# Mutations in a minibinder against a glutathione S-transferase family protein

The target is a glutathione S-transferase family protein from Myxococcota.

Target sequence: MALEVFWGSGSGPAWRVLLALAVKGVPYESRLLSFSKGEHKTEEMLAMSPRGKVPVIRDGDFTLSESLAILHYLDRKYPTPKLFGETPEETGRIMRTIMEHECYGVSAISAFARPLLFGKLDAQRDQVLLAIDGARAELARLEAALGETETLSGQSIGAADIFVFPQLKSLERAFGKPGADTLDHGLGPLGTTFPKVQAWMHRIEALPGYEATYPPHWREG

Starting binder sequence: MLNIKLSDFQEELDEIYENMPEDMFTIDYAVDQMVDVLRSKGYDVDPEDVKEALIELYKDYWK

Co-folded model of the target and the binder:
Amino acid sequence: MALEVFWGSGSGPAWRVLLALAVKGVPYESRLLSFSKGEHKTEEMLAMSPRGKVPVIRDGDFTLSESLAILHYLDRKYPTPKLFGETPEETGRIMRTIMEHECYGVSAISAFARPLLFGKLDAQRDQVLLAIDGARAELARLEAALGETETLSGQSIGAADIFVFPQLKSLERAFGKPGADTLDHGLGPLGTTFPKVQAWMHRIEALPGYEATYPPHWREG
Amino acid sequence: MLNIKLSDFQEELDEIYENMPEDMFTIDYAVDQMVDVLRSKGYDVDPEDVKEALIELYKDYWK
């Protein structure tokens, strides 16, 4: 019985699930959906994911949505390597990092990156400029954490790393969009400003199986 | 081939952008939303044609 993963190219939450499977070396059946063709909102998909969102896994007769829930499921089913730590203290710190990212980090980084990624810089320039300090603060928190441990999950790649990484790839792409260089934002290139963050991203990109997780539509340019 | 100009629907495009969920913030999802808007206004559109037009309208941004 093959584990099935329903996902969409460019979905950060879906990428978390693919990265978890790469870290664990678990084979799966990829169900890449076309959102533009409505494949995420078919009757079958809505039965598995009532909100019409990816990721979704189907493991035999069991289905599950929500990326963090899926990460916990996969960690229990495939316990090596452990994604959520060995001790209560390690698990608590990993989950704190995840929840801080979900509650604060995503919005702080997106306030800067989202207008660049979607061609809204001219209309929202003042808002993007105001977002620089918030994005810098989040990157500085990550840089400091990576000065204390090898990864966001401790000494080896775990759930906090794969949860946060997709947002950083989106930020990196935003640096390359037209007009980004006019902002004098000082957030990148990451290797100059946040060298531990960049080294950490490179370690994730070096994982066996990483290439299959990469959003296909990003390879076109 | 799309028989309408997406630039004539800039207000609709802006609304789609503002309301896209962070976890579905992709070009492919924006196309789904735009197709729904256009069909609700009576236009018979092919999602692939809408996607090509959006990419052309927002060159170098939405890739």
């Amino acid at each position: 019985m093959a584990l099935e993963v329903f996902w969409g190219s460019g979905s950060g939450p879906a990428w978390r699930v693919l990265l978890a499977l790469a870290v664990k070396g678990v084979p799966y059946e990829s169900r890449l959906l076309s959102f533009s063709k409505g494949e995420h909102k078919t009757e079958e998909m809505l039965a598995m994911s009532p909100r019409g969102k990816v990721p979704v896994i189907r493991d035999g007769d069991f289905t599950l949505s929500e990326s963090l829930a899926i990460l916990h499921y996969l960690d229990r089913k495939y316990p090596t390597p452990k994604l959520f730590g060995e001790t209560p203290e390690e698990t608590g710190r990993i989950m704190r990092t995840i929840m801080e990212h979900e509650c604060y980090g995503v919005s702080a980084i997106s306030a800067f990156a989202r207008p660049l990624l979607f061609g809204k810089l001219d209309a929202q320039r003042d808002q993007v400029l105001l977002a620089i300090d918030g994005a810098r603060a989040e990157l500085a928190r990550l840089e400091a954490a990576l000065g204390e441990t090898e990864t966001l999950s401790g000494q080896s790649i775990g759930a906090a790393d794969i949860f946060v990484f997709p947002q950083l790839k989106s930020l990196e792409r935003a640096f390359g969009k037209p007009g980004a260089d006019t902002l004098d934002h000082g957030l990148g290139p990451l290797g100059t400003t946040f060298p531990k963050v960049q080294a950490w991203m490179h370690r994730i990109e070096a994982l066996p199986g990483y290439e299959a997780t990469y959003p296909p539509h990003w390879r076109e340019g | 081939m799309l028989n309408i100009k997406l630039s004539d629907f800039q207000e609709e495009l802006d609304e789609i952008y503002e309301n896209m969920p962070e976890d579905m913030f992709t070009i492919d999802y924006a196309v789904d939303q735009m197709v729904d808007v256009l069909r609700s206004k009576g236009y018979d559109v092919d999602p692939e044609d809408v996607k090509e037009a959006l990419i052309e309208l927002y060159k170098d941004y939405w890739k």

Every structure and every effect on binding reported here comes from computation rather than experiment.

## Helix 2

The first mutant carries Ile27Pro, and should it be adopted, the target is predicted to be held more tightly. Position 27 begins the binder's second helix, where isoleucine and proline alike only graze target Phe118 and His217. Elsewhere, binder Asp28 loses contact with target Ser34, and binder Trp62 loses its hydrogen bond to the backbone of target Phe118. The contacts do not explain the gain, though proline often suits the start of a helix and may steady this one. This mutant becomes the running best.

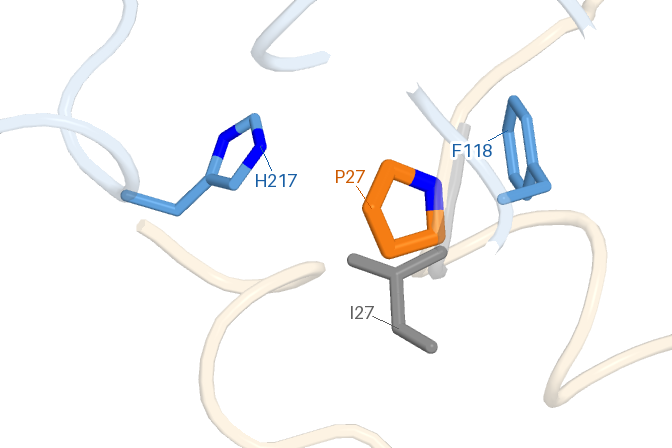
Ile27Pro is shown with the old side chain in gray, the new one in orange, and target Phe118 and His217 in blue. The close-ups each come from a single predicted structure, whose polar contacts are dashed; the discussion ignores those that don't recur across predictions.

For Tyr29Ile, the computed change in binding is a large decrease. In the running best, this helix 2 tyrosine rests against target Phe35 and His40, whereas the mutant cannot be placed reliably on the target. A shorter, branched side chain probably cannot replace a broad ring against these aromatic residues. Tyrosine stays.

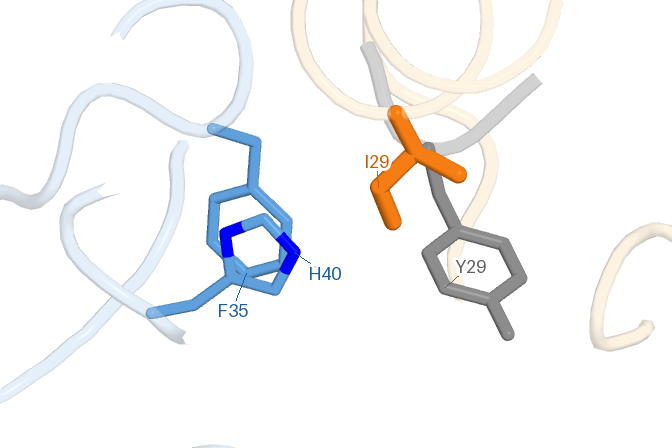
Tyr29Ile is shown beside target Phe35 and His40.

The predicted binding outlook for Asp36Glu is likely neutral. Either acid, farther along helix 2, forms a salt bridge with target Lys41, whose flexible side chain can presumably accommodate the extra length. The running best keeps aspartate.

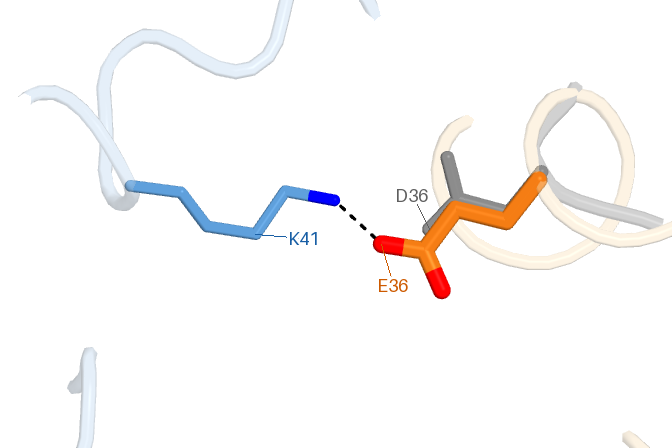
Asp36Glu is shown with target Lys41.

## The loop between helices 1 and 2

Per the model, Phe25Ile probably impairs recognition of the target. Both side chains lie against target Arg114 and Phe118, so the contact partners alone do not account for the decline. A flat ring may fit the arginine's guanidinium group and the neighboring aromatic ring better than isoleucine does. The mutation is not retained.

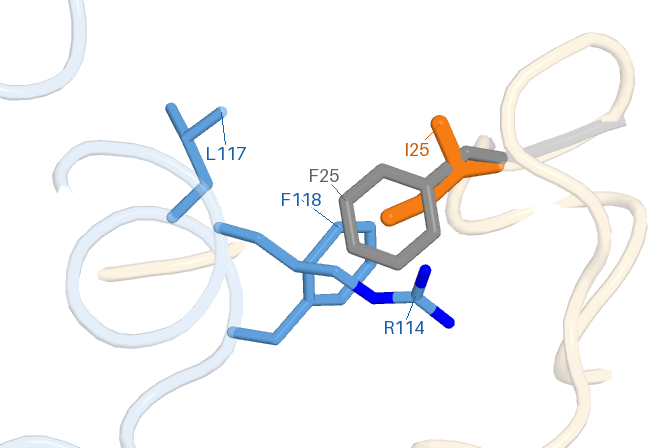
Phe25Ile is shown near target Arg114, Leu117 and Phe118.

Phe25Gly, as modelled, likely disfavors complex formation. Without a side chain, position 25 loses target Arg114 and hardly reaches target Phe118, while binder Asp32 also loses contact with target Phe35. Glycine may loosen the loop, but the simplest inference covering both substitutions is that this patch prefers an aromatic ring. Phenylalanine remains.

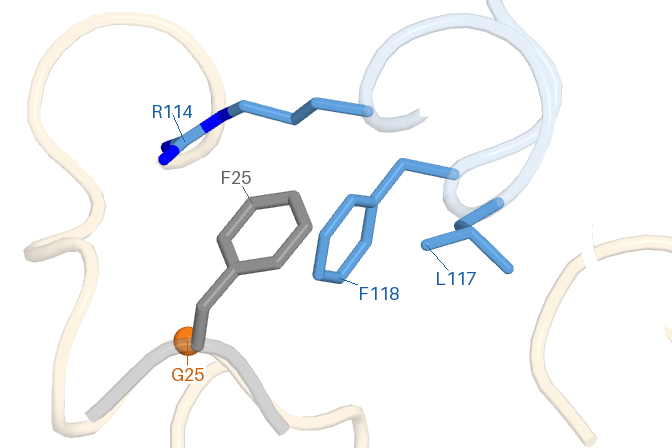
Phe25Gly is shown near target Arg114, Leu117 and Phe118.

Should Met24Asp be adopted, the target is expected to be held far more weakly. The loop methionine nestles against target Phe35, His40 and Lys53, whereas aspartate meets target Ser11 and Pro13 instead. Binder Glu22 also loses its contact with target Val106, its hydrogen bond to target Ser110 and its salt bridge with target Arg114. Replacing a long, nonpolar side chain with a short, charged one appears to unseat the loop. The running best is unchanged.

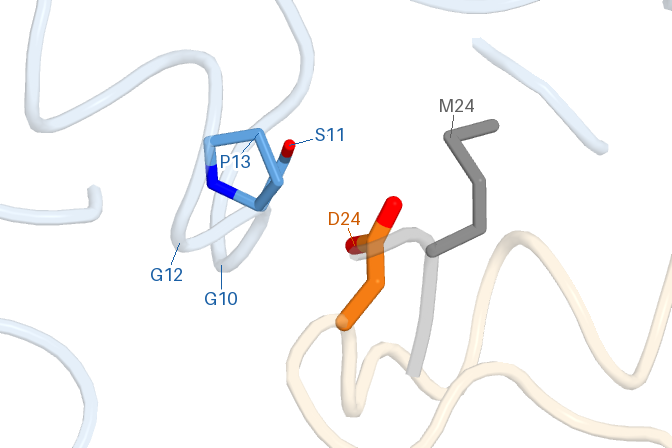
Met24Asp is shown with the old binder laid onto the new pose, near target Gly10, Ser11, Gly12 and Pro13.

The computed change in binding for Met20Glu is a large decrease. At this position early in the loop, the backbone still hydrogen-bonds to target Arg114, but packing against target Phe118 disappears, as does the contact of binder Glu22 with target Val106. The likely cost is lost nonpolar cover for the target's ring, and the new acid forms no compensating salt bridge despite the nearby arginine. Methionine is kept.

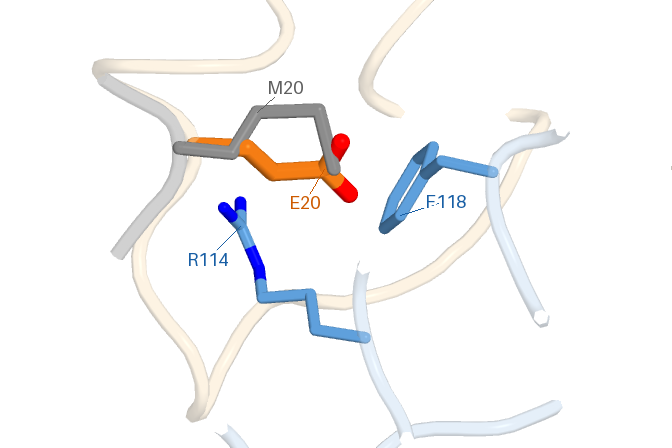
Met20Glu is shown beside target Arg114 and Phe118.

## Helix 2 and the C-terminal tail

For Asp28His, the predicted binding outlook is likely negative. Near the start of helix 2, aspartate hydrogen-bonds to the backbone of target Phe35 and Ser36 and to the serine's side chain. Histidine still touches these residues, keeps the backbone-to-backbone bond with target Ser36 and reaches target His217, but the side-chain hydrogen bonds vanish. Binder Glu18, Asp32 and Tyr61 also lose interactions with target Gln124, Phe35 and Lys177, respectively. A compact hydrogen-bond acceptor seems to matter more here than added bulk, and aspartate stays.

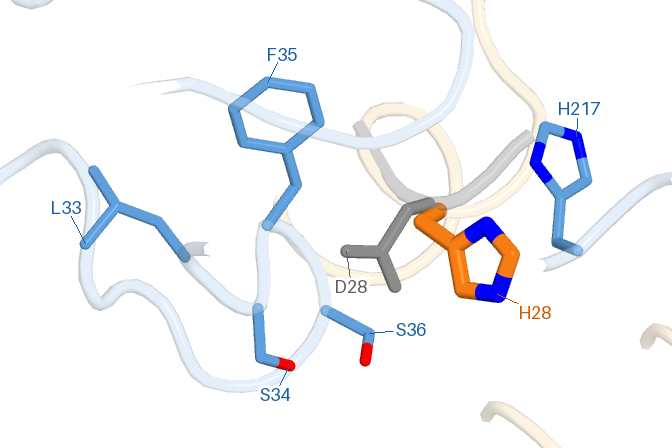
Asp28His is shown with target Ser34, Phe35, Ser36 and His217.

Per the model, Asp60Trp probably leaves recognition of the target intact. This tail position still touches target Pro178 but gives up a backbone hydrogen bond to target Lys177. The large ring finds no new partner, and the position appears tolerant. The mutation is not carried forward.

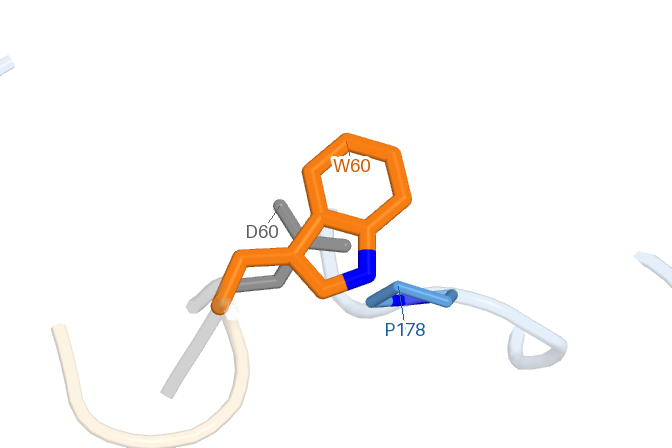
Asp60Trp is shown beside target Pro178.

Asp32Ala likely leaves complex formation unaffected, according to the prediction. Alanine keeps this helix 2 position against target Phe35 but loses the packing and hydrogen bond with target His40 and the salt bridge with target Lys41. The backbone-to-backbone bond between binder Asp28 and target Ser36 also goes. These polar contacts may contribute little overall because water competes for the same groups. The running best retains aspartate.

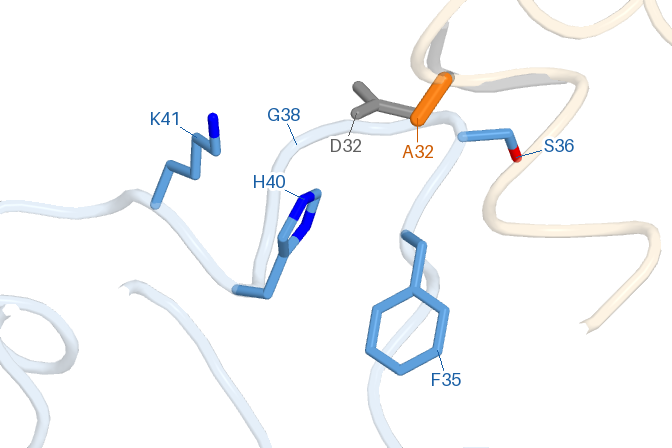
Asp32Ala is shown with target Phe35, His40 and Lys41.

Should Tyr29Asp be adopted, the predicted hold on the target will be far weaker. The ring that lies against target Phe35 and His40 is removed, and no dependable arrangement of the complex emerges. Since nonpolar isoleucine and charged aspartate both fare badly, tyrosine's size and aromatic shape probably matter beyond hydrophobicity alone. Tyrosine is again kept.

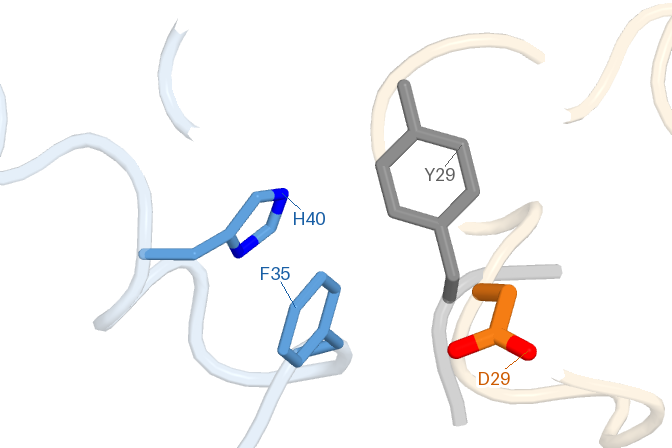
Tyr29Asp is shown beside target Phe35 and His40.

## The connecting loop and helix 1

For Glu22Tyr, the computed change in binding is essentially none. The loop glutamate touches target Val106, hydrogen-bonds to target Ser110 and pairs with target Arg114. Tyrosine keeps the valine contact and exchanges the polar interactions for packing against target Pro13 and Gln167, with a hydrogen bond to the latter. The new contacts appear to offset the lost ones, and glutamate stays.

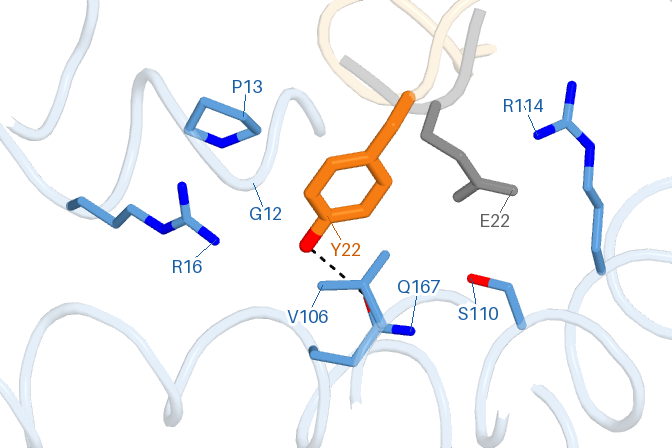
Glu22Tyr is shown among target Pro13, Val106, Ser110, Arg114 and Gln167.

The predicted binding outlook for Met24Glu is strongly negative. With methionine no longer present to meet target Phe35, His40 and Lys53, the model cannot settle on a trustworthy complex. Glutamate is closer to methionine in length than aspartate is, so the shared problem is more plausibly a charge at a site that favors nonpolar packing, even with a lysine nearby. The mutation is dropped.

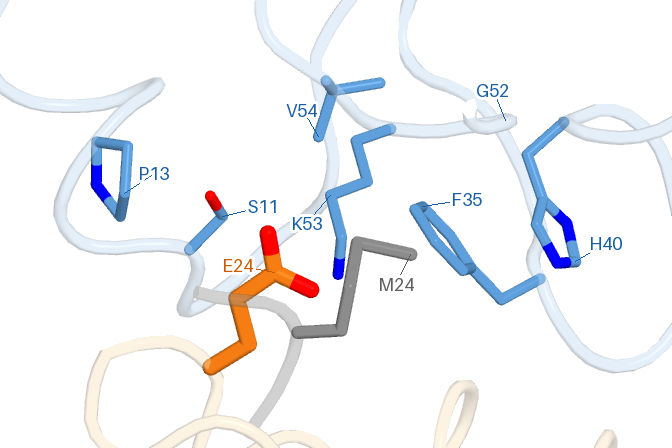
Met24Glu is shown with target Phe35, His40 and Lys53.

Per the model, Glu18Asp probably enhances recognition of the target. Shortening this helix 1 acid removes its hydrogen bond to target Gln124, leaving only a glancing contact. Elsewhere, binder Phe25 gains packing against target Leu117, and the backbone of binder Lys63 gains a hydrogen bond to target Trp218. The benefit may therefore be indirect, with the shorter side chain letting the binder settle differently. Glu18Asp joins Ile27Pro in the running best.

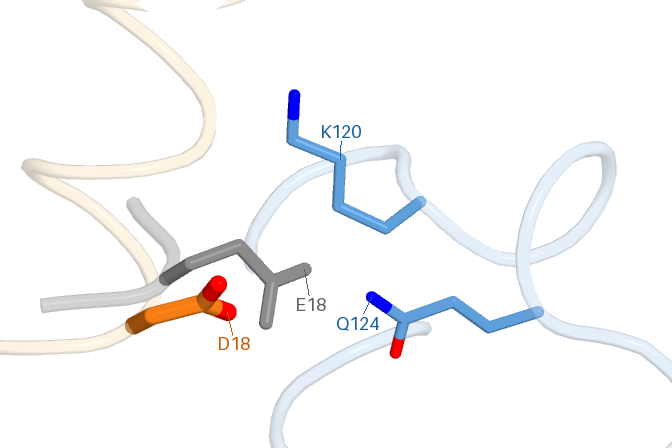
Glu18Asp is shown near target Lys120 and Gln124.

## The end of the loop and the tail

Thr26Trp likely disfavors complex formation, and by a large predicted margin. Threonine, just before helix 2, sits against target Gly10, whereas tryptophan contacts target Ser11, Phe35 and Val54. The backbone of binder Lys63 gains a hydrogen bond to target Lys177, but binder Pro21 loses target Lys53, and binder Glu22 loses its polar links to target Ser110 and Arg114. The bulky ring seems to find room only by displacing the loop, and it is not retained.

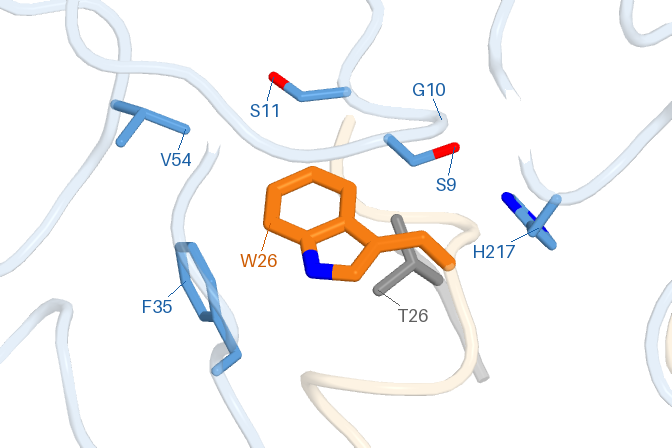
Thr26Trp is shown among target Gly10, Ser11, Phe35 and Val54.

Should Tyr61Phe be adopted, the target is expected to be held about equally tightly. The tail tyrosine lies across target Phe118, Gly119, Lys177 and Pro178, of which phenylalanine keeps only Phe118. Binder Lys63 also loses its backbone hydrogen bond to target Trp218. The hydroxyl and these tail contacts appear dispensable, although the running best keeps tyrosine.

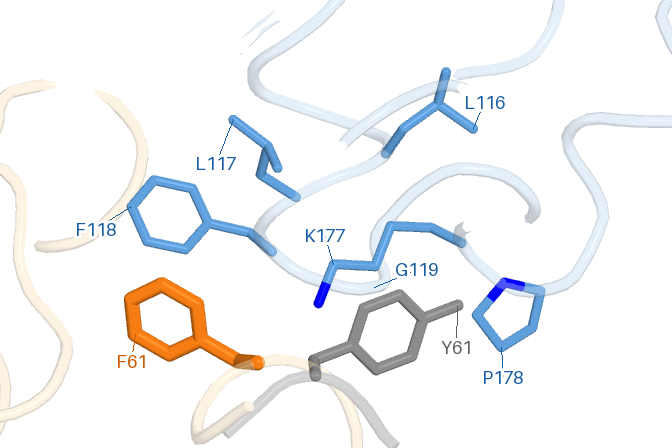
Tyr61Phe is shown with target Phe118, Gly119, Lys177 and Pro178.

For Thr26Asn, the computed change in binding is an increase. In place of threonine's contact with target Gly10, asparagine hydrogen-bonds to the backbone of target Ser9 and fits against target Ser9, Phe35 and His217. Binder Glu22 gains a backbone-to-backbone bond with target Gly12, and binder Lys63 trades its backbone bond with target Trp218 for one with target Lys177. Unlike tryptophan, the small amide apparently fits without dislodging the loop and offers the target's backbone a polar partner. The mutation is carried forward.

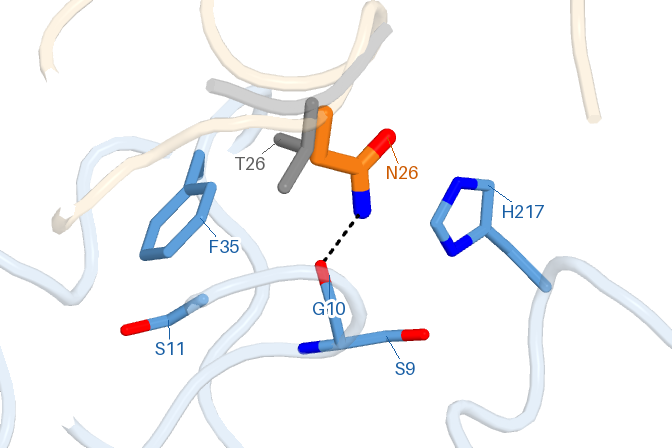
Thr26Asn is shown among target Ser9, Gly10, Phe35 and His217.

## The complete interface

The best design overall combines Glu18Asp, Thr26Asn and Ile27Pro. Its predicted binding is far better than that of the starting design, and its interface is modelled with confidence. In this complex, binder Asp18 joins binder Asp14 in forming salt bridges with target Lys120.

Final binder sequence: MLNIKLSDFQEELDEIYDNMPEDMFNPDYAVDQMVDVLRSKGYDVDPEDVKEALIELYKDYWK

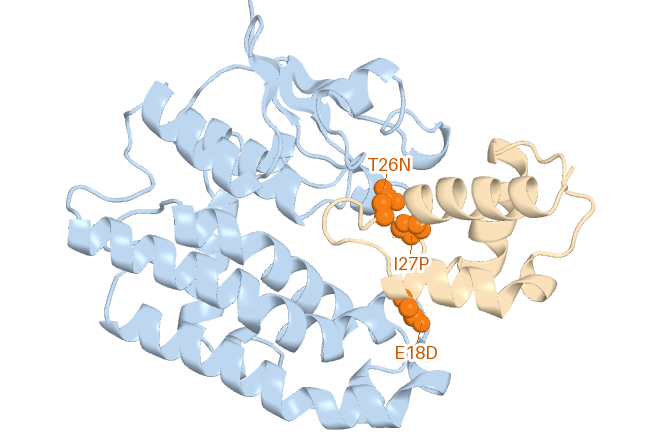
The whole final complex is shown with the target in pale blue, the binder in pale orange, and the side chains that differ from the start as orange spheres.

The predictions favor a binder that covers target Phe35 and Phe118 with nonpolar and aromatic side chains. Binder Met24 and Tyr29 serve the patch around target Phe35 and His40, while binder Met20 and Phe25 serve the patch around target Arg114 and Phe118. Compact polar side chains are favored where the target offers its backbone, namely binder Asn26 at target Ser9 and binder Asp28 at target Phe35 and Ser36. Proline at binder position 27 and the shorter acid at 18 also help, possibly by influencing how the binder sits.

Binder positions 22, 32, 36, 60 and 61 each tolerate the one substitution tried, so a modelled salt bridge or hydrogen bond need not be essential. The changes that the predictions advise against in the binder are acids in place of Met20 or Met24, loss of the ring at 25 or 29, histidine in place of Asp28, and a side chain as bulky as tryptophan at 26.